# Designing a minibinder for a NAC domain-containing protein

Our target is a NAC domain-containing protein from Coluteocarpeae: MDALSLAVRFAPTEQEIFERFLFPRLAGDEEALRNSLVQFFELYDQDPTAAAFPPQPYFLANNHYFFVNRAPLTPASSQPYREIDNLASQGRWKMVGKPKIVKRGNTIILGKRNTLDFVTVEGKRTGWRQYEYERILDAPIFQTVVVVHIFYQPGLNQNADVNQLGDV

We start from this binder: SERLERFLESFRRFVEERGGRLTDDDLRSPEFRRLLDEFLVANFTALPEPGRASLVLPSPANPDVGNVFEIDVN

The predicted pose of the binder on its target:
């Protein structure tokens, strides 16, 4: 057991995700972000149920934070491509609900948080969820770079609940 | 403050001695843990009440950028 993982953890608030990570990234502050615990990861090349996420001693168990480059679904689309389609893995990140507007205090809009569940091709939830944080601009510019907080919630895994979660 | 400036210099030196990039082993090292403890001392004149505290470890290149930690205080 790592004593640092019991006492010190990386768990930024949503405001901190925008102000200390996403905005500096979008401003090109490469030097200041060199040793950031949030690094680029090719999320859409990986099935999260089988992924070997880069280890980080300060992340909570099954919690990961990345900068992610997204591609639009089509050149004109405001929607990103979110499918994993390779021989080792078949599934997709599916939007859940509507985006949450993230503010500093009650007044300054920082951006939005999208919620996505990773589902199998049959549509079954795997327990993996992500929060995707993207900047909001007045112009409809596709936001290529986002911050993703990906995590595992066992209560959401439809394959794990054969008959042992009981009444909840 | 002068304590924060000394911490930032120590952190910058720690990073430079390791080639400008920290590995997982560096982050697990006793030396890095001592830097975190020094940062806590520099930022608190007394220990906070029991519970959780949030702490920013500023980047030496831009103090508005930096890793954020939750710390259990007991």
């Amino acid at each position: 057991m790592d004593a640092l993982s019991l006492a010190v953890r990386f768990a930024p608030t949503e405001q901190e995700i925008f102000e200390r990570f996403l905005f500096p990234r979008l401003a090109g502050d490469e030097e200041a972000l060199r040793n950031s615990l949030v690094q680029f990861f090719e999320l859409y090349d990986q099935d999260p149920t089988a992924a070997a996420f880069p280890p980080q001693p300060y992340f909570l168990a099954n919690n990961h934070y990345f900068f992610v480059n997204r591609a639009p679904l089509t050149p004109a689309s405001s929607q990103p491509y979110r499918e994993i389609d390779n021989l080792a893995s078949q599934g997709r990140w599916k939007m859940v609900g509507k985006p949450k507007i993230v503010k500093r205090g009650n007044t300054i809009i920082l951006g939005k948080r999208n919620t996505l569940d990773f589902v199998t091709v049959e549509g079954k939830r795997t327990g993996w969820r992500q929060y995707e944080y993207e900047r909001i601009l007045d112009a409809p510019i596709f936001q290529t770079v986002v911050v993703v907080h990906i995590f595992y919630q066992p209560g959401l895994n439809q394959n794990a609940d054969v008959n042992q979660l009981g009444d909840v | 403050s002068e304590r924060l400036e000394r911490f930032l210099e120590s952190f910058r030196r720690f990073v430079e001695e390791r080639g400008g990039r920290l590995t997982d082993d560096d982050l697990r090292s006793p030396e890095f843990r001592r830097l975190l403890d020094e940062f806590l001392v520099a930022n608190f004149t007394a220990l906070p009440e029991p519970g959780r505290a949030s702490l920013v470890l500023p980047s030496p290149a831009n103090p508005d950028v930096g890793n954020v930690f939750e710390i259990d205080v007991n």

Every structure and binding effect we discuss comes from computed models of the complex, with nothing measured.

## The binder's strands, connecting loop and third helix

Our first candidate is S59N, in the loop between the binder's two strands, and its predicted grip on the target loosens. Serine's hydroxyl gives way to a larger amide, but neither version settles into a reliable pose, so contacts cannot tell us why. The starting sequence remains our working design, the best so far.

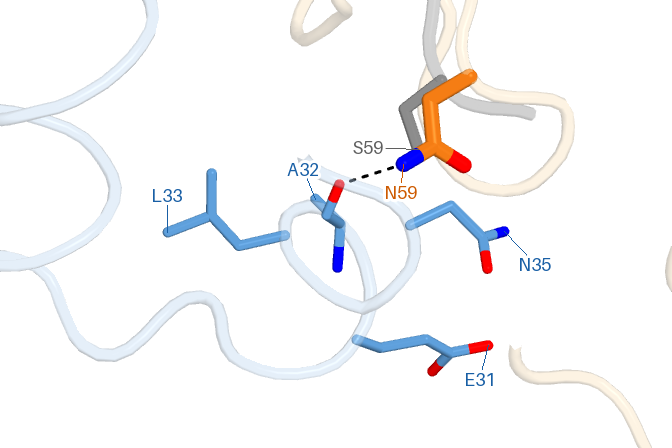
S59N near target Glu31, Ala32, Leu33 and Asn35, with the old side chain gray, the new one orange and target residues blue. The close-ups each come from a single predicted structure, whose polar contacts are dashed; only those that persist from model to model count as bonds in the text.

Next we model P58R, in the first strand, and it appears to impair binding. A rigid ring becomes a long, positive side chain, with the binder's placement uncertain either way.

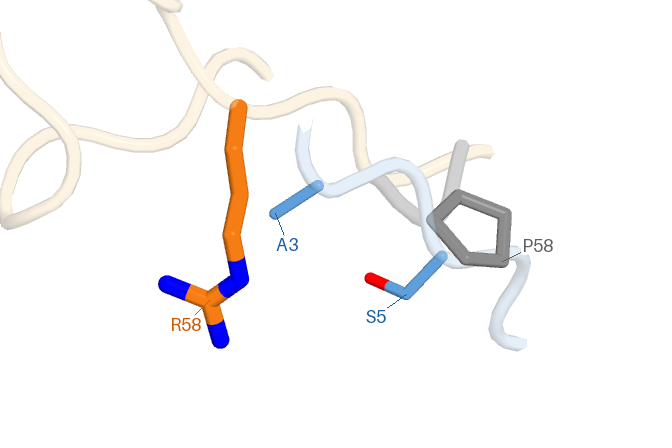
P58R near target Ala3 and Ser5, with the old binder overlaid on the new pose.

With E70P, in the second strand, binding is expected to decrease. Proline lacks the backbone NH that strands use for pairing, though without a dependable pose that is only a possible cause.

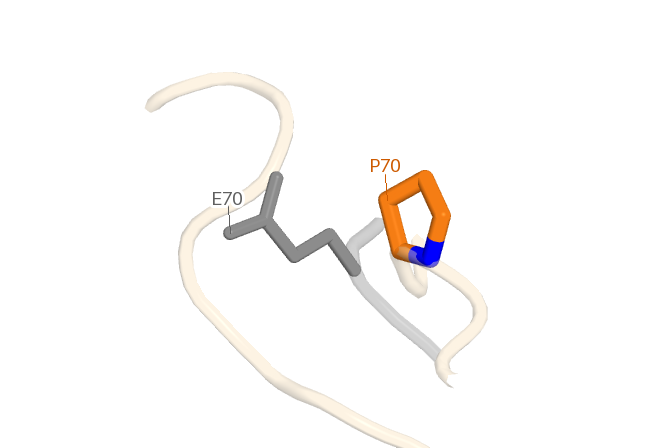
E70P, with the old binder overlaid on the new pose and no target residue close enough to draw.

We modify the loop through N62F, and predicted affinity falls. An aromatic ring replaces a polar amide, but neither model is firm enough to reveal a partner for it.

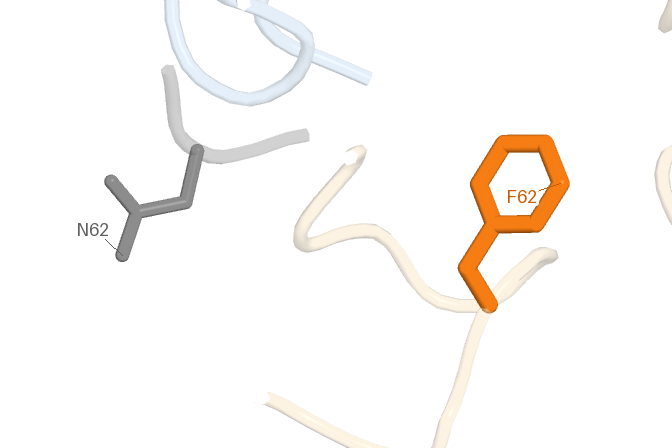
N62F, with the old binder overlaid on the new pose and no target residue within drawing range.

V56Q, in the first strand, underperforms the working design in the prediction. Valine generally suits strands better than glutamine, yet the docking remains too doubtful to assign a cause.

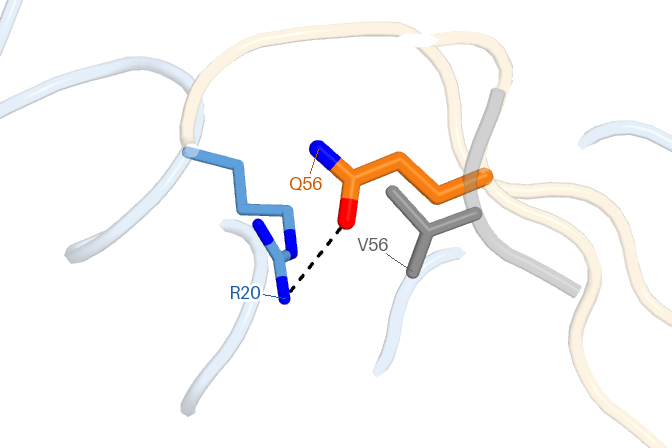
V56Q beside target Arg20.

For F69H, in the second strand, the computed verdict is a loss. The ring becomes smaller and more polar, and again we have no trustworthy contacts to compare.

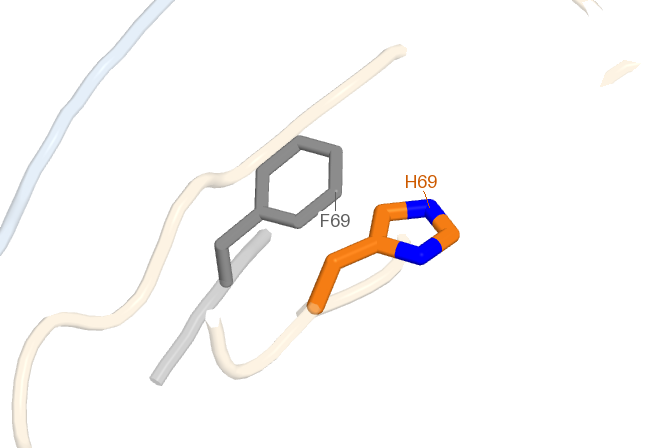
F69H, with the old binder overlaid on the new pose and no target residue near enough to show.

With R33H, in the binder's third helix, the modeled grip loosens. The side chain shortens and gives up most of its charge, while the complex stays unresolved. We are still on the starting sequence.

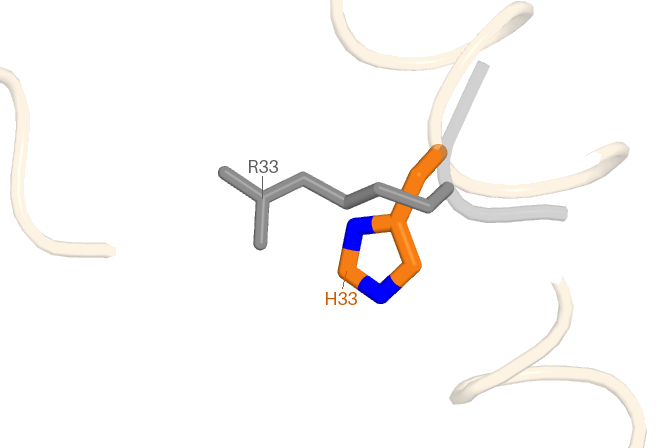
R33H, with the old binder overlaid on the new pose and no target residue in range.

## The loop between the strands

Now we model V65S, and it appears to enhance binding. With valine there is no reliable pose; with serine, there is one. Binder Ser65 makes two hydrogen bonds with target Arg20, one from its own backbone and one to the arginine's backbone, and it rests against target Pro24. A small hydroxyl can reach a helix backbone and bond to it, which valine's methyl groups cannot, and this plausibly anchors the loop. V65S enters the working design.

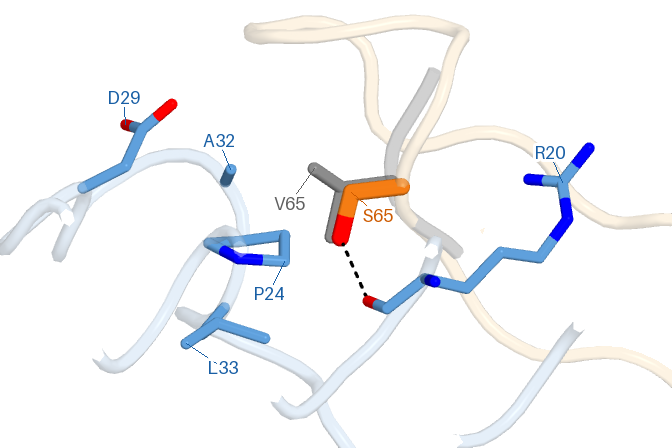
V65S among target Arg20, Pro24, Asp29, Ala32 and Leu33.

Once we introduce S59G, binding is expected to decrease sharply. In the working design, binder Ser59 nestles against target Ala32 and hydrogen-bonds to its backbone. Glycine removes the hydroxyl and makes the loop more flexible, and the model no longer places the binder with confidence. This serine looks like a second anchor.

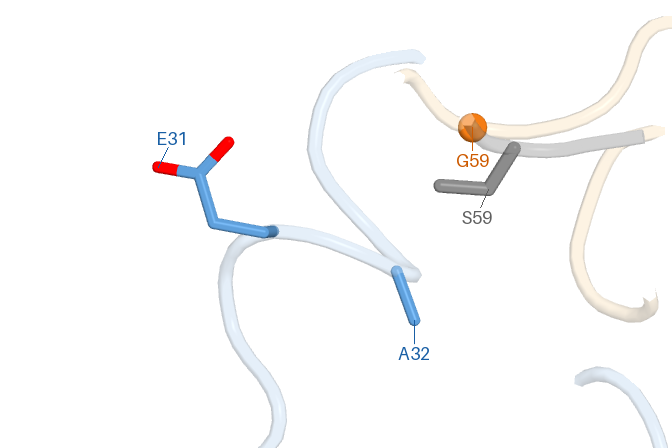
S59G beside target Glu31 and Ala32.

We change the same loop through N62G, and predicted affinity falls. Binder Asn62 donates a hydrogen bond to target Asp29 and lies against Ala32. Glycine has no side chain for either job, which may be why the pose becomes uncertain. We keep the asparagine.

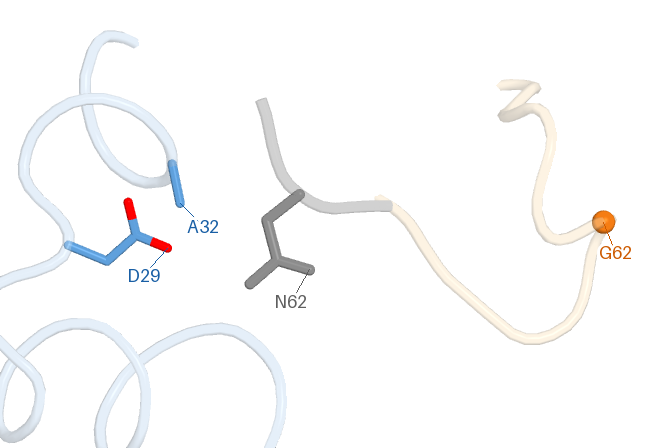
N62G near target Asp29 and Ala32, with the variant overlaid on the earlier design's pose.

The D64A candidate outperforms the working design in the prediction. Aspartate and alanine both only graze target Glu19 and Arg20, so the contacts do not explain the gain. Removing a negative charge near Glu19 could help, although positive Arg20 is nearby too. We carry D64A forward alongside V65S.

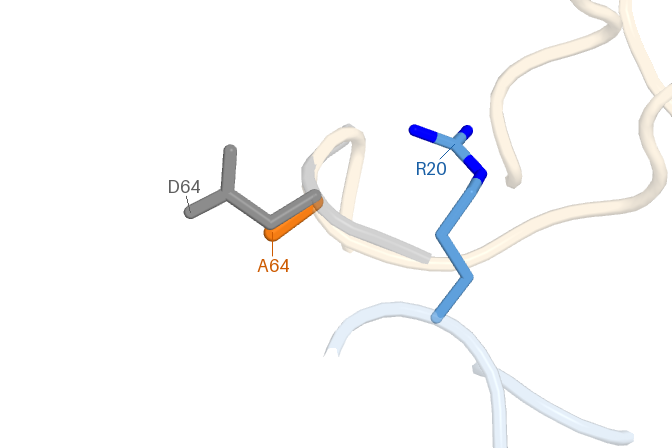
D64A beside target Arg20.

We return to S59N, now on this working design, and the computed verdict is a large loss. Binder Ser59 has its hydrogen bond and close fit with target Ala32, whereas the asparagine version has no dependable pose. Glycine offers no polar side chain, and asparagine offers a longer one. Together they suggest that this spot needs both serine's hydroxyl and its short reach.

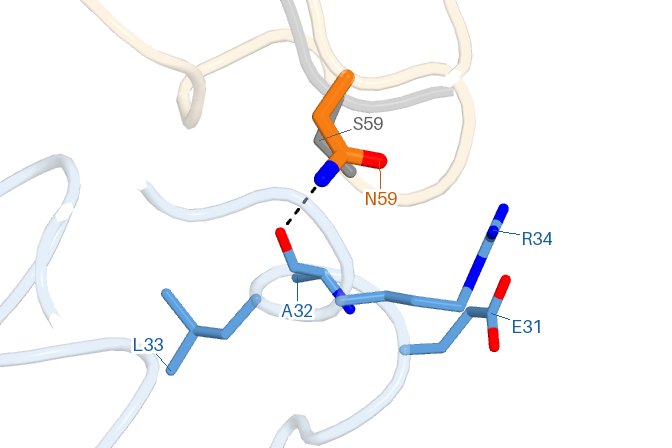
S59N near target Glu31, Ala32, Leu33 and Arg34.

With A64F, the predicted grip loosens greatly. Alanine just brushes target Glu19 and Arg20, and with phenylalanine the binder's placement becomes unreliable. Alanine does better here than either aspartate or phenylalanine, so I infer that a small, neutral residue suits the position. Ala64 stays.

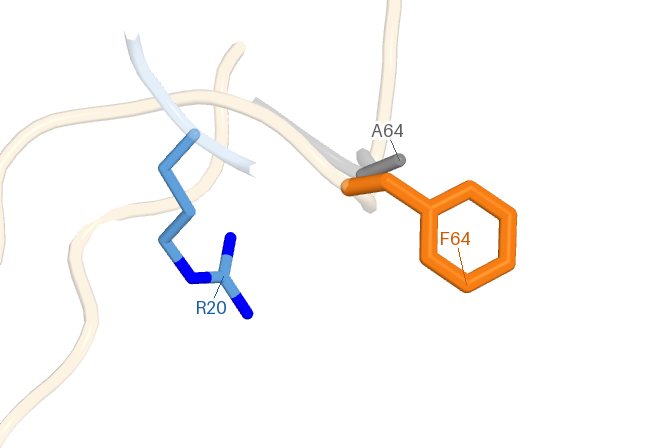
A64F beside target Arg20.

## Around the target's N-terminal strand

Here we model L40G, in an earlier loop of the binder, and it appears to enhance binding greatly. Binder Leu40 leans on target Leu6, while glycine makes no lasting contact, so we have to look elsewhere. The binder's N-terminal end now meets target Tyr58: Ser1 hydrogen-bonds to it through the backbone, Leu4 packs against it, and Glu5 adds another hydrogen bond. Meanwhile, binder Asp24 and Asp25 let go of target Asn35, and Asp25 loses its salt bridge to target Arg34.

My reading is that removing the leucine, or freeing the backbone there, lets the helices settle differently against the target. Giving up a local contact may allow a better overall fit. L40G joins the working design.

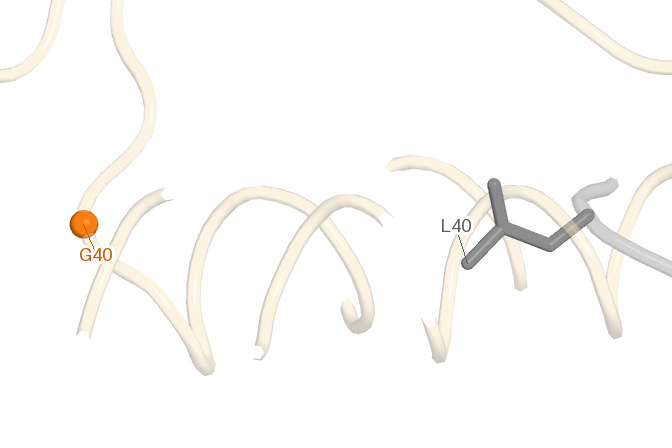
L40G, with the old binder overlaid on the new pose and no target residue close enough to draw.

With D72Q, in the binder's second strand, binding is expected to stay about level. Both residues make the same backbone-to-backbone hydrogen bond with target Ala7. That bond does not involve the side chain, which probably explains the tolerance. We retain Asp72.

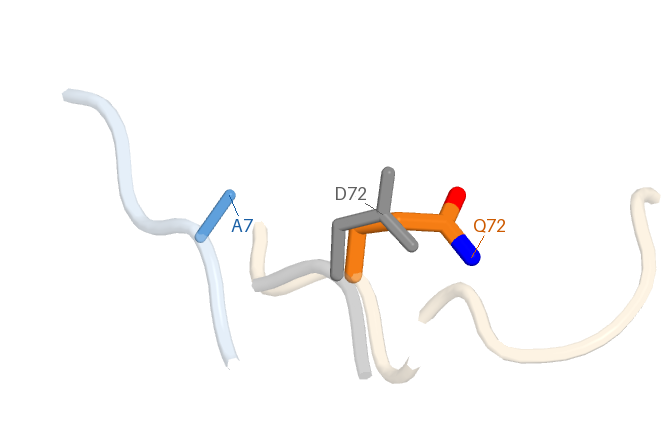
D72Q beside target Ala7.

We alter the same strand through E70N, and predicted affinity falls. Binder Glu70 pairs its backbone with target Arg9, packs against Arg9 and Ala11, and forms a salt bridge with the arginine. Asparagine keeps the backbone bond and the Ala11 contact but, being shorter and neutral, loses the salt bridge and the packing on Arg9. Binder Val68 also slips off target Ala11. The weakened hold on Arg9 is the likely cost, and Glu70 stays.

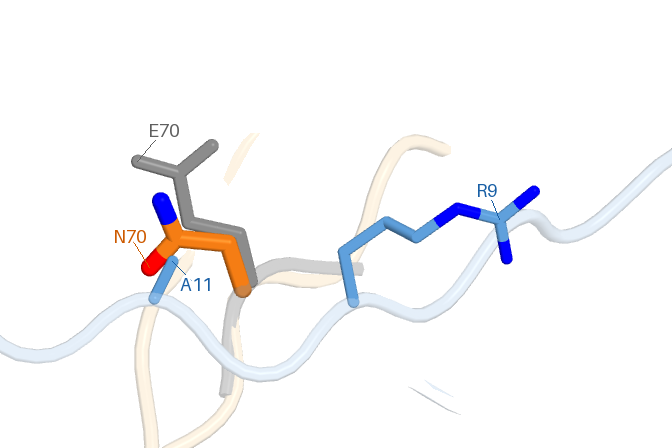
E70N beside target Arg9 and Ala11.

V15I, in the binder's first helix, roughly matches the working design in the prediction. Either hydrophobic side chain sits against target Leu4, and the extra carbon brings no evident benefit. Binder Val68 again loses touch with target Ala11, this time without a clear penalty, which supports our reading that Arg9 is what matters in E70N. We keep Val15.

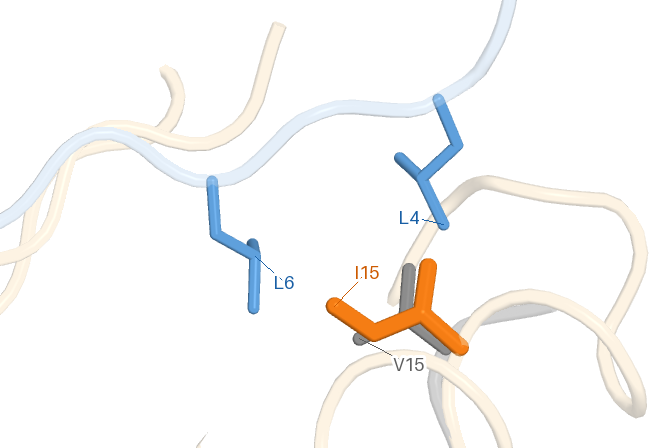
V15I near target Leu4 and Leu6.

## What this target wants from a binder

The best design overall carries L40G, D64A and V65S. It is predicted to bind far better than the start, and its modeled interface is a confident one.

Its sequence is: SERLERFLESFRRFVEERGGRLTDDDLRSPEFRRLLDEFGVANFTALPEPGRASLVLPSPANPASGNVFEIDVN

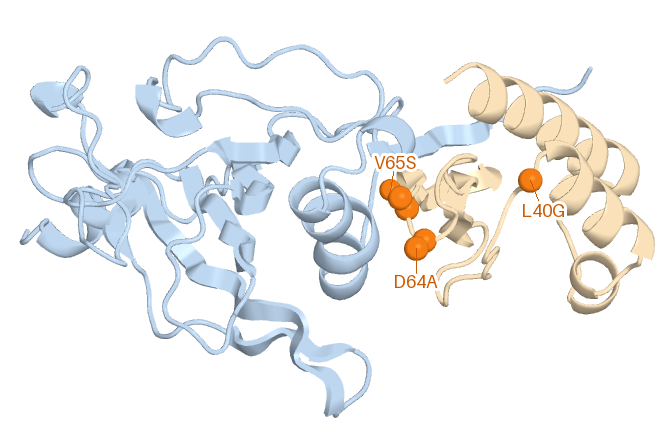
The final complex, with the target pale blue, the binder pale orange and the side chains that differ from the start as orange spheres.

First, the predictions favor a binder strand paired with the target's N-terminal strand. Binder Val68, Glu70, Asp72 and Asn74 make backbone hydrogen bonds with target Ala11, Arg9, Ala7 and Ser5, respectively. Position 70 does best with a long, negative side chain facing Arg9, while position 72 accepts aspartate or glutamine.

Second, they favor hydrophobic cover for that strand. Binder Phe69 lies against target Val8, Phe10, Leu37 and Tyr58, with Ile71 and Val73 continuing the row. From the first helix, binder Leu8, Phe11 and Val15 help cover target Leu4, Leu6 and Val8, and isoleucine serves about as well at 15. Glycine is preferred to leucine at binder position 40, apparently because it lets the start of that helix reach target Tyr58.

Third, they favor short polar side chains in the loop between the strands: Ser59 for the backbone of target Ala32, Asn62 for target Asp29, and Ser65 for the backbone of target Arg20. Position 64 does best small and neutral, and in the final model its backbone also bonds to Arg20.

The models argue against replacing those loop anchors with glycine at 59 or 62, enlarging Ser59, putting an acid or a bulky ring at 64, and giving up the charge and reach of Glu70.